Side-chain edits to a minibinder against an Alteromonadales response regulator

The target is a response regulator from Alteromonadales, or possibly one domain of it. Its site is a largely hydrophobic helix face, together with a neighboring loop and the start of the helix that follows that loop.

Target sequence: MQEINKLKVLVADDSKPSKMLTIILLQSLGCEVSDADDGLEALKITSENTFDLIFLDECMPILKGSDVAEQLCIGEYNGINKDTPKISLTGLVGEDAVNNLYQKGITHHIEKPVTKEVLEHFLKSWREGTLIDHC

Starting minibinder, 73 residues: SKNLTPAQRAKVDELIQLALETMAETRRQIVENIALRAAAGSGETRARIQRRIDSLRALLDSHQDAYDYLLTQ

A model of the two together, with the target as the first chain:
């Protein structure tokens, strides 16, 4: 039986400690992880590479994570990640703010701080096809 | 286990130090917020501070997990 291919994921976050935490936790769960320091770099990387999942910190300067998701969902940047799930990583937010993220093409929301347990359950649900998209 | 190049080893060591520094700062913030909770005058304010403390403890645990993973590299 052949080994199962690693999930290829992107993490976009302008905070070095936050970004590295998310990267390391995803790597510990077996993901192949690429990273971006801001929304513009995320758009460039997603124009050149197809991902299984895209994790976007919402609070990035200049271009929010939801703005990145919105651009990808309308097929910009070569359209190769138009349908790729966009997961928002947010601080403590209200229901209305979360609903606004979904309106902009975010498919899932994970509340910070990101934990190994939450990521593990999320990735398992994704692999099993039990994760519900909100778009 | 994999053999790391000297450049990869240096990067892992840098990330270990970043994790240690981040955990130390998080612990300082927990202590500070415990003091703020003790001084708070209303139950609403104490509950808000407690949620902040709980979040900081979860963050600390997450960095511990990352640190533990890095040590296996």
């Amino acid at each position: 039986m052949q080994e199962i291919n690693k999930l290829k994921v992107l993490v976009a976050d302008d905070s070095k400690p936050s970004k590295m935490l998310t990267i390391i936790l995803l790597q510990s769960l077996g993901c192949e992880v690429s990273d971006a320091d801001d929304g513009l770099e995320a758009l460039k990387i997603t124009s050149e590479n197809t991902f299984d999942l895209i994790f976007l910190d919402e609070c990035m300067p200049i271009l929010k994570g939801s703005d990145v998701a919105e651009q990808l969902c309308i097929g910009e940047y070569n359209g190769i990640n138009k349908d790729t799930p966009k997961i928002s990583l947010t601080g403590l937010v209200g229901e209305d703010a979360v609903n606004n993220l979904y309106q902009k093409g975010i498919t899932h929301h994970i509340e910070k701080p990101v934990t190994k347990e939450v990521l593990e359950h999320f990735l398992k649900s994704w692999r099993e096809g039990t994760l519900i998209d909100h778009c | 286990s994999k053999n790391l190049t000297p450049a990869q080893r240096a990067k892992v060591d840098e990330l270990i130090q970043l994790a240690l520094e981040t955990m130390a700062e998080t612990r300082r913030q927990i202590v500070e917020n415990i003091a703020l909770r003790a001084a708070a005058g209303s139950g609403e304010t104490r509950a808000r501070i407690q949620r902040r403390i709980d979040s900081l403890r979860a963050l600390l645990d997450s960095h511990q997990d990352a640190y533990d993973y890095l040590l296996t590299q």

Nothing here has been tested in an assay: the structures and all effects on binding are computed.

On the target, the helix face runs from Lys16 to Ser28 and the loop from Pro113 to Thr115. From helix 1 of the starting binder, Leu15 and Leu18 rest against target Met20, and Glu14 forms a salt bridge with target Lys16. Binder helix 2 spans the site, from Leu59 at the loop to Tyr69 and Leu70 on target Ile24. Each mutant is made from, and compared with, the running best, initially this design.

1. Changing binder serine 55 to aspartate is predicted to impair binding. Ser55, on helix 2, only grazes target Pro113, and with aspartate there the binder cannot be placed with confidence. A carboxylate may be costly to strip of water beside the proline ring, but there are no reliable contacts to confirm that. Serine stays.

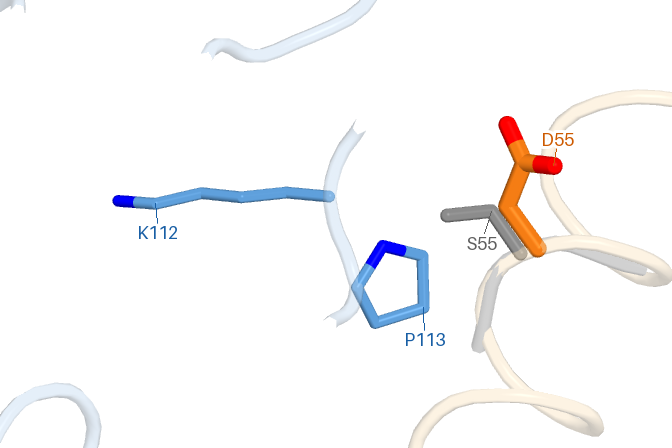
Serine 55 to aspartate, overlaid on the earlier pose near target Lys112 and Pro113, with the old side chain gray, the new one orange and target residues blue. These views use one predicted model apiece and draw its polar contacts as dashes; the discussion ignores those that don't recur across predictions.

2. The edit of binder alanine 66 to leucine is disfavored by the calculation. The methyl group of Ala66, on helix 2, sits against target Ile24, while the leucine mutant has no dependable bound arrangement. Since leucine is also hydrophobic, the likely trouble is its size, which could hold the helices apart.

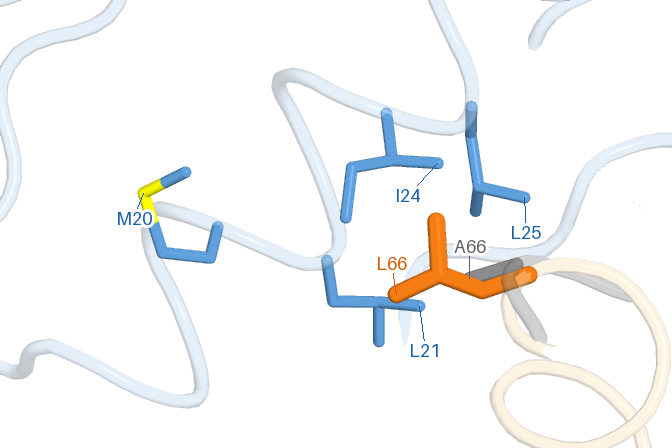
Alanine 66 to leucine, overlaid on the earlier pose, with target Met20, Leu21, Ile24 and Leu25.

3. Taking binder tyrosine 69 to aspartate is expected to reduce affinity. Near the end of helix 2, the tyrosine lies across target Ile24, Gln27 and Ser28. The mutant yields no trustworthy complex, and a short, charged side chain is presumably a poor substitute for that broad ring. The starting design remains the running best.

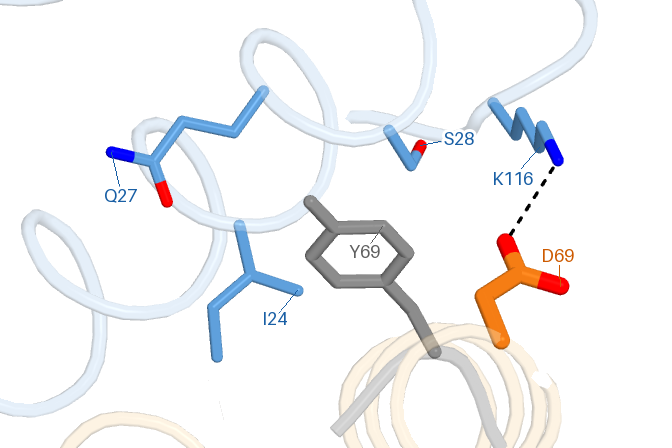
Tyrosine 69 to aspartate, with target Ile24, Gln27, Ser28 and Lys116.

4. Changing binder histidine 63 to phenylalanine is predicted to improve binding greatly. From helix 2, the histidine touches only target Leu21, whereas phenylalanine reaches Pro17 and Met20 as well. These form a nonpolar patch, which probably suits a hydrocarbon ring better than a polar imidazole. Binder Leu18 loses its contact with target Pro17, but the mutant becomes the running best.

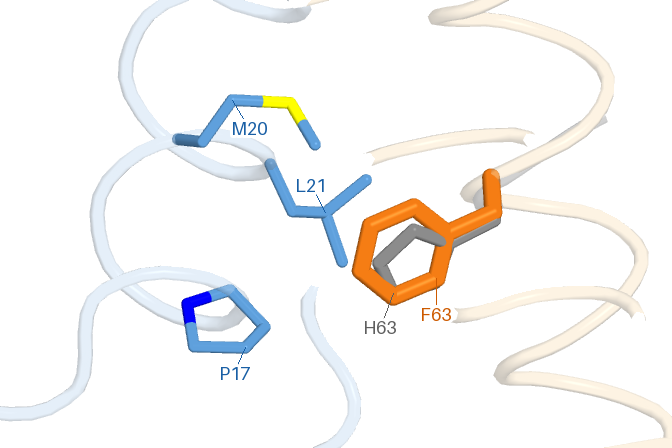
Histidine 63 to phenylalanine, with target Pro17, Met20 and Leu21.

5. The edit of binder alanine 66 to aspartate is strongly disfavored by the calculation. Where the alanine design has a methyl on target Ile24, this mutant finds no convincing placement. Aspartate would add bulk and press a charge against hydrophobic surface, and both probably count against it.

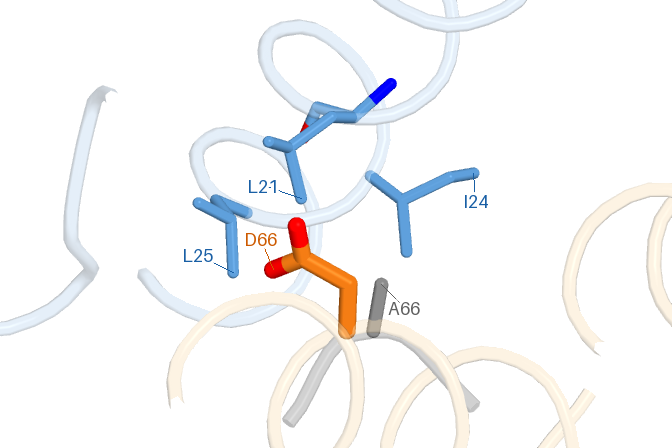
Alanine 66 to aspartate, overlaid on the earlier pose, with target Leu21, Ile24 and Leu25.

6. Two binder edits, leucine 59 to glutamate and alanine 66 to methionine, are together expected to reduce affinity sharply. The original residues touch target Pro113 and Ile24, respectively, and the mutant's position is too uncertain to assign contacts. Crowding at 66 would fit the earlier results, though this pair alone cannot apportion the loss. Neither edit is kept.

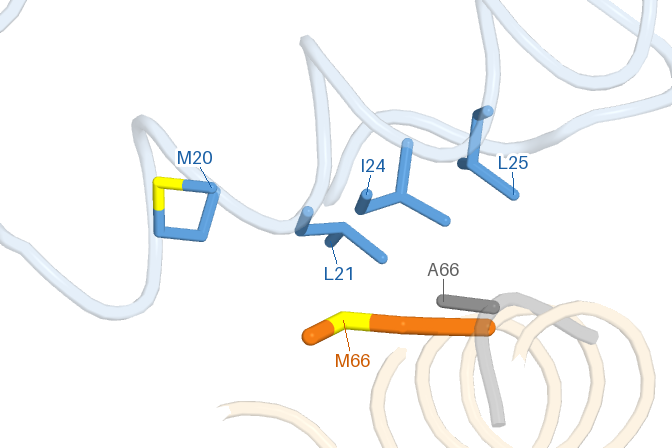
Alanine 66 to methionine, with target Met20, Leu21, Ile24 and Leu25.

7. Taking binder leucine 15 to tyrosine is predicted to boost binding by a wide margin. On helix 1, leucine meets only target Met20; tyrosine keeps that contact and extends to Ile24. Binder Leu18 also regains target Pro17. The longer, flat side chain seems to cover more of the hydrophobic face. The running best now carries Tyr15 and Phe63.

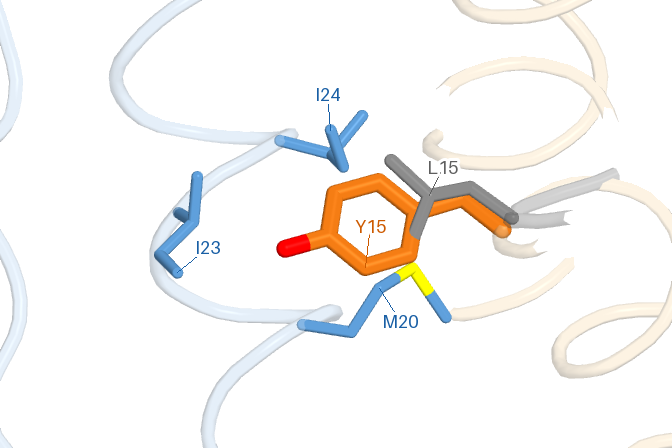
Leucine 15 to tyrosine, with target Met20, Ile23 and Ile24.

8. Combining binder tyrosine 15 to phenylalanine with leucine 59 to valine is predicted to diminish binding severely. The contacts do not explain it: Phe15 still lies on target Met20 and Ile24, and Val59 still meets target Pro113. The missing hydroxyl could matter, as could valine's shorter reach and lower helix propensity, but the edits are not separated. Both are dropped.

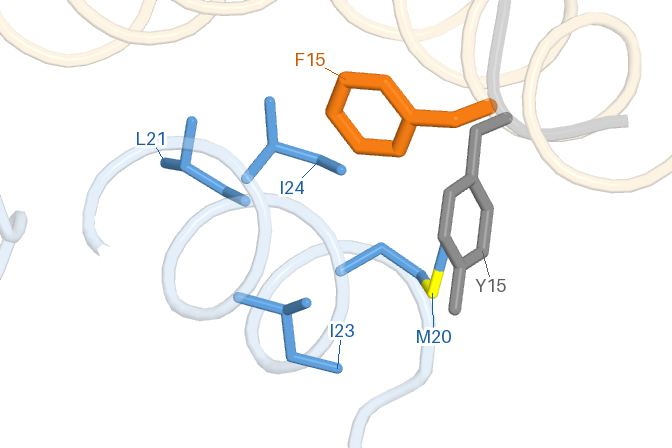
Tyrosine 15 to phenylalanine, with target Met20, Leu21, Ile23 and Ile24.

9. On its own, binder leucine 59 to glutamate leaves predicted binding about the same. Glutamate rests on target Pro113 as leucine does, perhaps using its methylene groups while the charge stays in water. This points to methionine 66 as the main problem in mutant 6, although that mutant lacks Tyr15. The running best keeps Leu59.

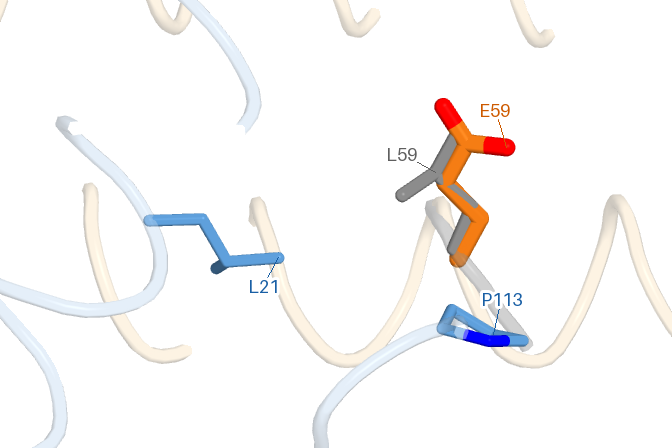
Leucine 59 to glutamate, with target Leu21 and Pro113.

10. Changing binder leucine 70 to glutamate is predicted to impair binding greatly. Both side chains, near the end of helix 2, contact target Ile24, so the difference probably lies in the chemistry of that contact. Leucine offers the isoleucine a matching hydrocarbon surface, whereas glutamate may have to bury part of its charge. Leucine stays.

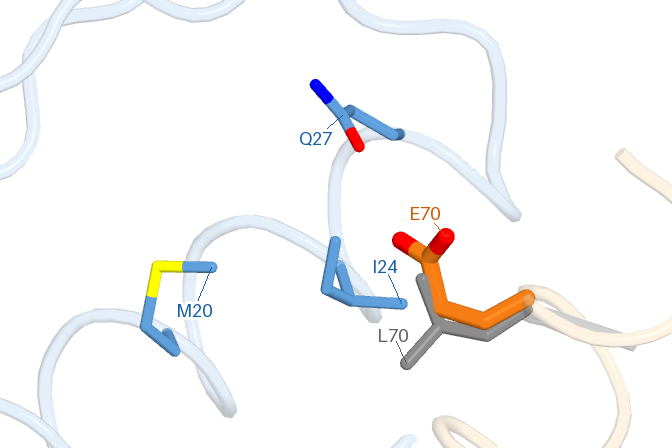
Leucine 70 to glutamate, with target Met20, Ile24 and Gln27.

11. Pairing binder alanine 66 to threonine with leucine 70 to glutamate is heavily disfavored by the calculation. Both original residues lean on target Ile24, and the double mutant cannot be positioned reliably. Glu70 alone already brings a large predicted loss. It does leave a defined complex, however, which hints that the branched threonine adds trouble of its own.

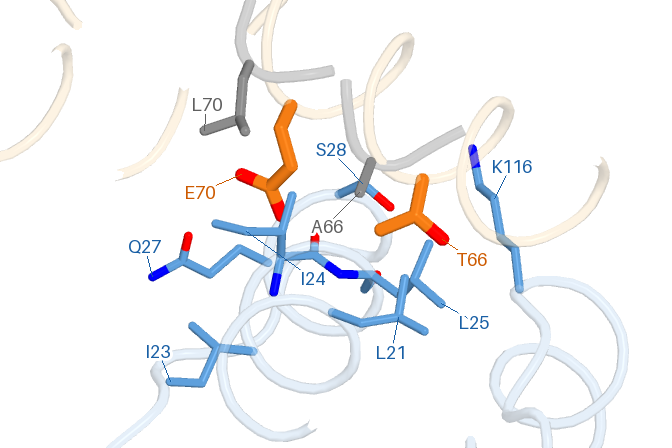
Alanine 66 to threonine and leucine 70 to glutamate, overlaid on the earlier pose, with target residues including Leu21, Ile24, Leu25 and Gln27.

12. The edit of binder alanine 19 to leucine is expected to reduce affinity. Alanine, on helix 1, just brushes target Met20, and leucine makes fuller contact with it. However, binder Phe63 loses target Pro17 and Met20, and binder Leu18 loses Pro17 too. The added bulk appears to disturb better packing nearby, and Ala19 is retained.

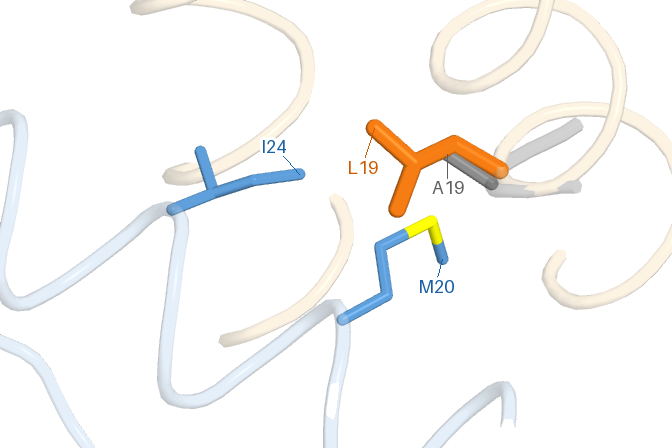
Alanine 19 to leucine, with target Met20 and Ile24.

13. Together, binder glutamine 29 to glutamate and serine 62 to alanine make little difference to predicted affinity. Position 29, on helix 1, has no persistent target contact in either form. On helix 2, Ser62 touches target Leu21 and hydrogen-bonds to the Val114 backbone; alanine gives up the bond, keeps Leu21 and adds target Thr115. The bond thus looks dispensable, unless Glu29 offsets its loss. Neither edit is carried forward.

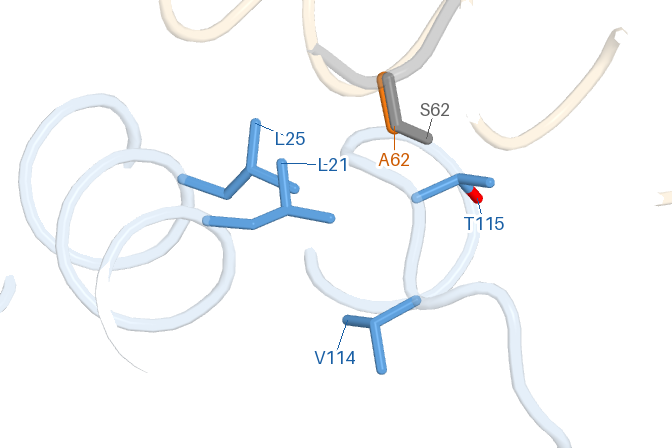
Serine 62 to alanine, with target Leu21, Leu25, Val114 and Thr115.

14. Taking binder serine 62 to threonine is predicted to diminish binding. Threonine preserves both the contact with target Leu21 and the hydrogen bond to the Val114 backbone, and adds Thr115, so the contacts show no obvious defect. With alanine apparently tolerated, a reasonable inference is that a branched side chain fits this spot poorly. Serine remains.

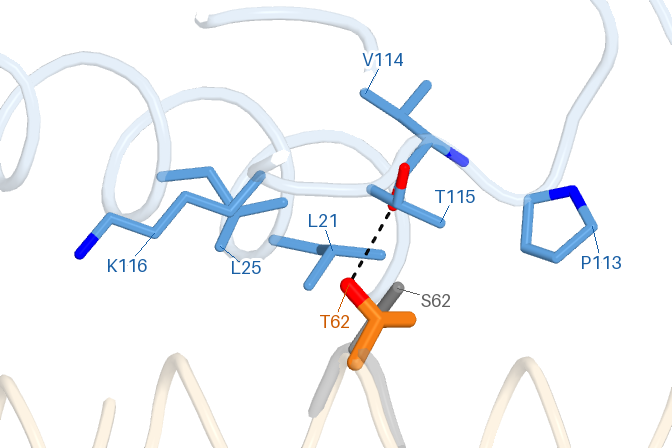
Serine 62 to threonine, with target Leu21, Leu25 and Pro113 through Lys116.

15. The mutant combining binder threonine 22 to serine and alanine 58 to isoleucine is predicted to improve binding. Residue 22, on helix 1, only skims target Pro17 before and after. On helix 2, isoleucine turns alanine's marginal touch on target Pro113 into real packing. That hydrophobic contact is a plausible cause, but neither edit is tested alone. Both enter the running best.

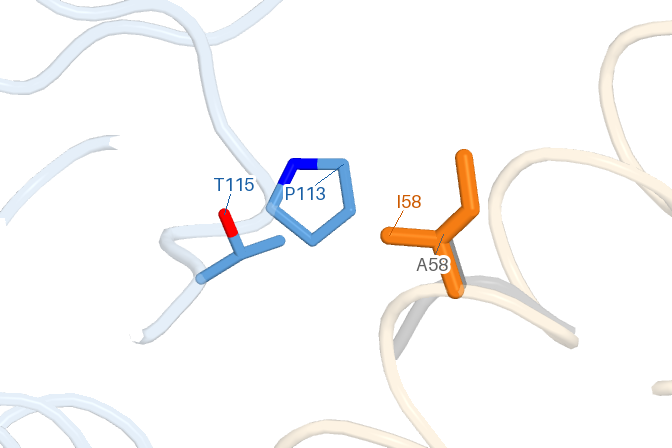
Alanine 58 to isoleucine, with target Pro113 and Thr115.

16. Changing binder aspartate 65 to alanine is essentially neutral in the calculation. Asp65, on helix 2, lies close to the similarly charged target Glu117; alanine removes that pairing and makes glancing contact with target Leu25. Any repulsion may already be well screened by water. The running best keeps aspartate.

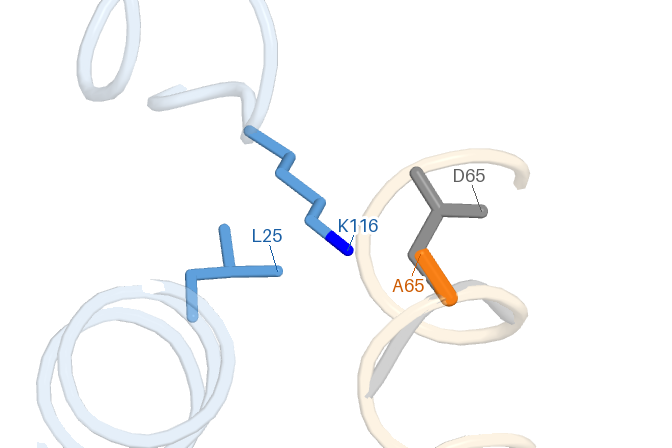
Aspartate 65 to alanine, with target Leu25 and Lys116.

17. After the edit of binder serine 55 to valine, expected affinity is about unchanged. Valine settles against target Pro113, which serine scarcely reaches. Binder Ile58 and Leu59 already contact that proline, so there may be little to gain from covering it further. Valine is not carried forward.

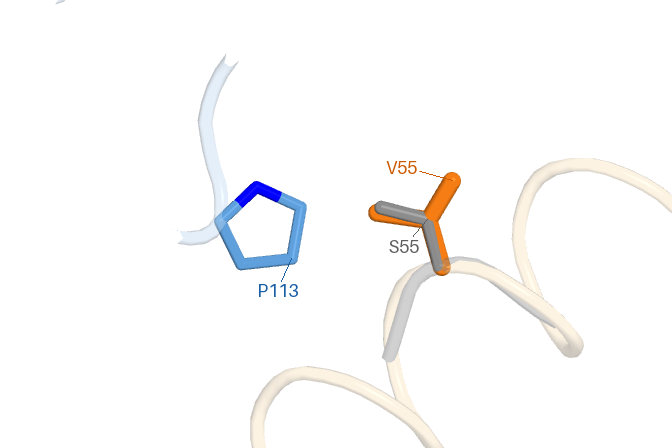
Serine 55 to valine, with target Pro113.

18. Binder serine 62 to alanine, together with alanine 66 to glutamate, is predicted to impair binding severely. In the running best, Ser62 engages target Leu21 and Val114, and Ala66 meets Ile24; the mutant has no credible bound structure. Since Ala62 appears tolerated in mutant 13, suspicion falls on Glu66, which is both larger than alanine and charged. Neither edit is kept.

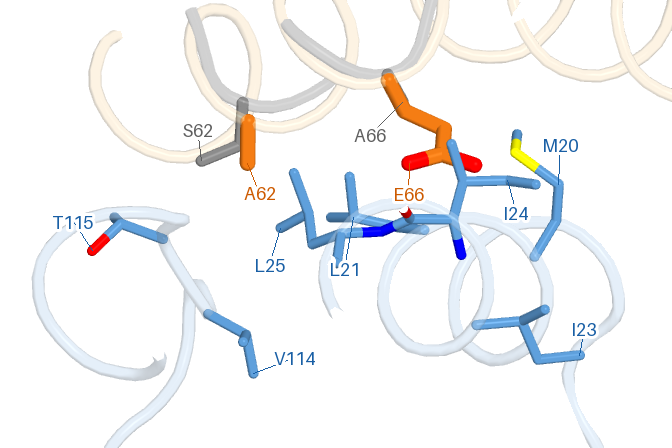
Alanine 66 to glutamate and serine 62 to alanine, overlaid on the earlier pose, with target residues including Leu21, Ile24, Val114 and Thr115.

The best design overall is mutant 15, which differs from the start by Tyr15, Ser22, Ile58 and Phe63. It is predicted to bind far better than the starting design, and its interface is modelled with confidence.

Final sequence: SKNLTPAQRAKVDEYIQLALESMAETRRQIVENIALRAAAGSGETRARIQRRIDSLRILLDSFQDAYDYLLTQ

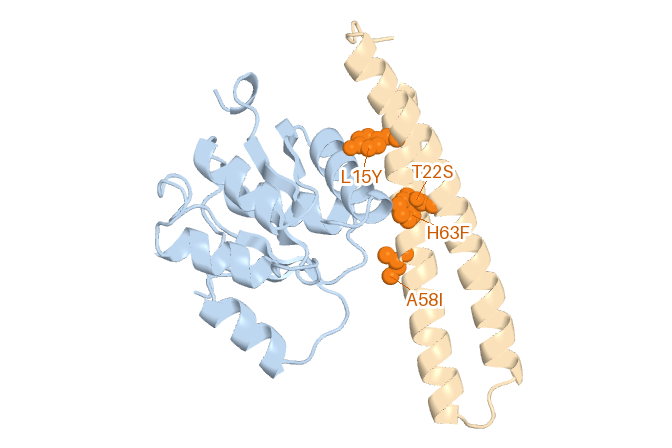
The whole final complex, with the target pale blue, the binder pale orange and the side chains that differ from the start as orange spheres.

What the predictions favor against this target is broad hydrophobic cover of its Pro17, Met20, Leu21 and Ile24. The largest predicted gains come from aromatic side chains on the binder: phenylalanine at 63, over the first three of those residues, and tyrosine at 15, bridging target Met20 and Ile24. Binder Leu18 flanks one end of the patch, while Tyr69 and Leu70 hold the other. At the loop, the favored design sets binder Ile58 and Leu59 against target Pro113, although the gain with Ile58 is seen only alongside Ser22. The starting salt bridge from binder Glu14 is not among the final contacts.

The predictions also favor small side chains where the proteins seem to approach closely: alanine at binder positions 66 and 19, and serine or probably alanine at 62. They argue against extra bulk at those positions, even when it adds a contact, and against acidic residues at binder 66, 69 and 70, around target Ile24. Aspartate at binder 55 is disfavored too, as is Phe15 combined with Val59. There is more freedom toward the loop side of the site, where binder Val55, Glu59 and Ala65 each leave predicted binding about where it is.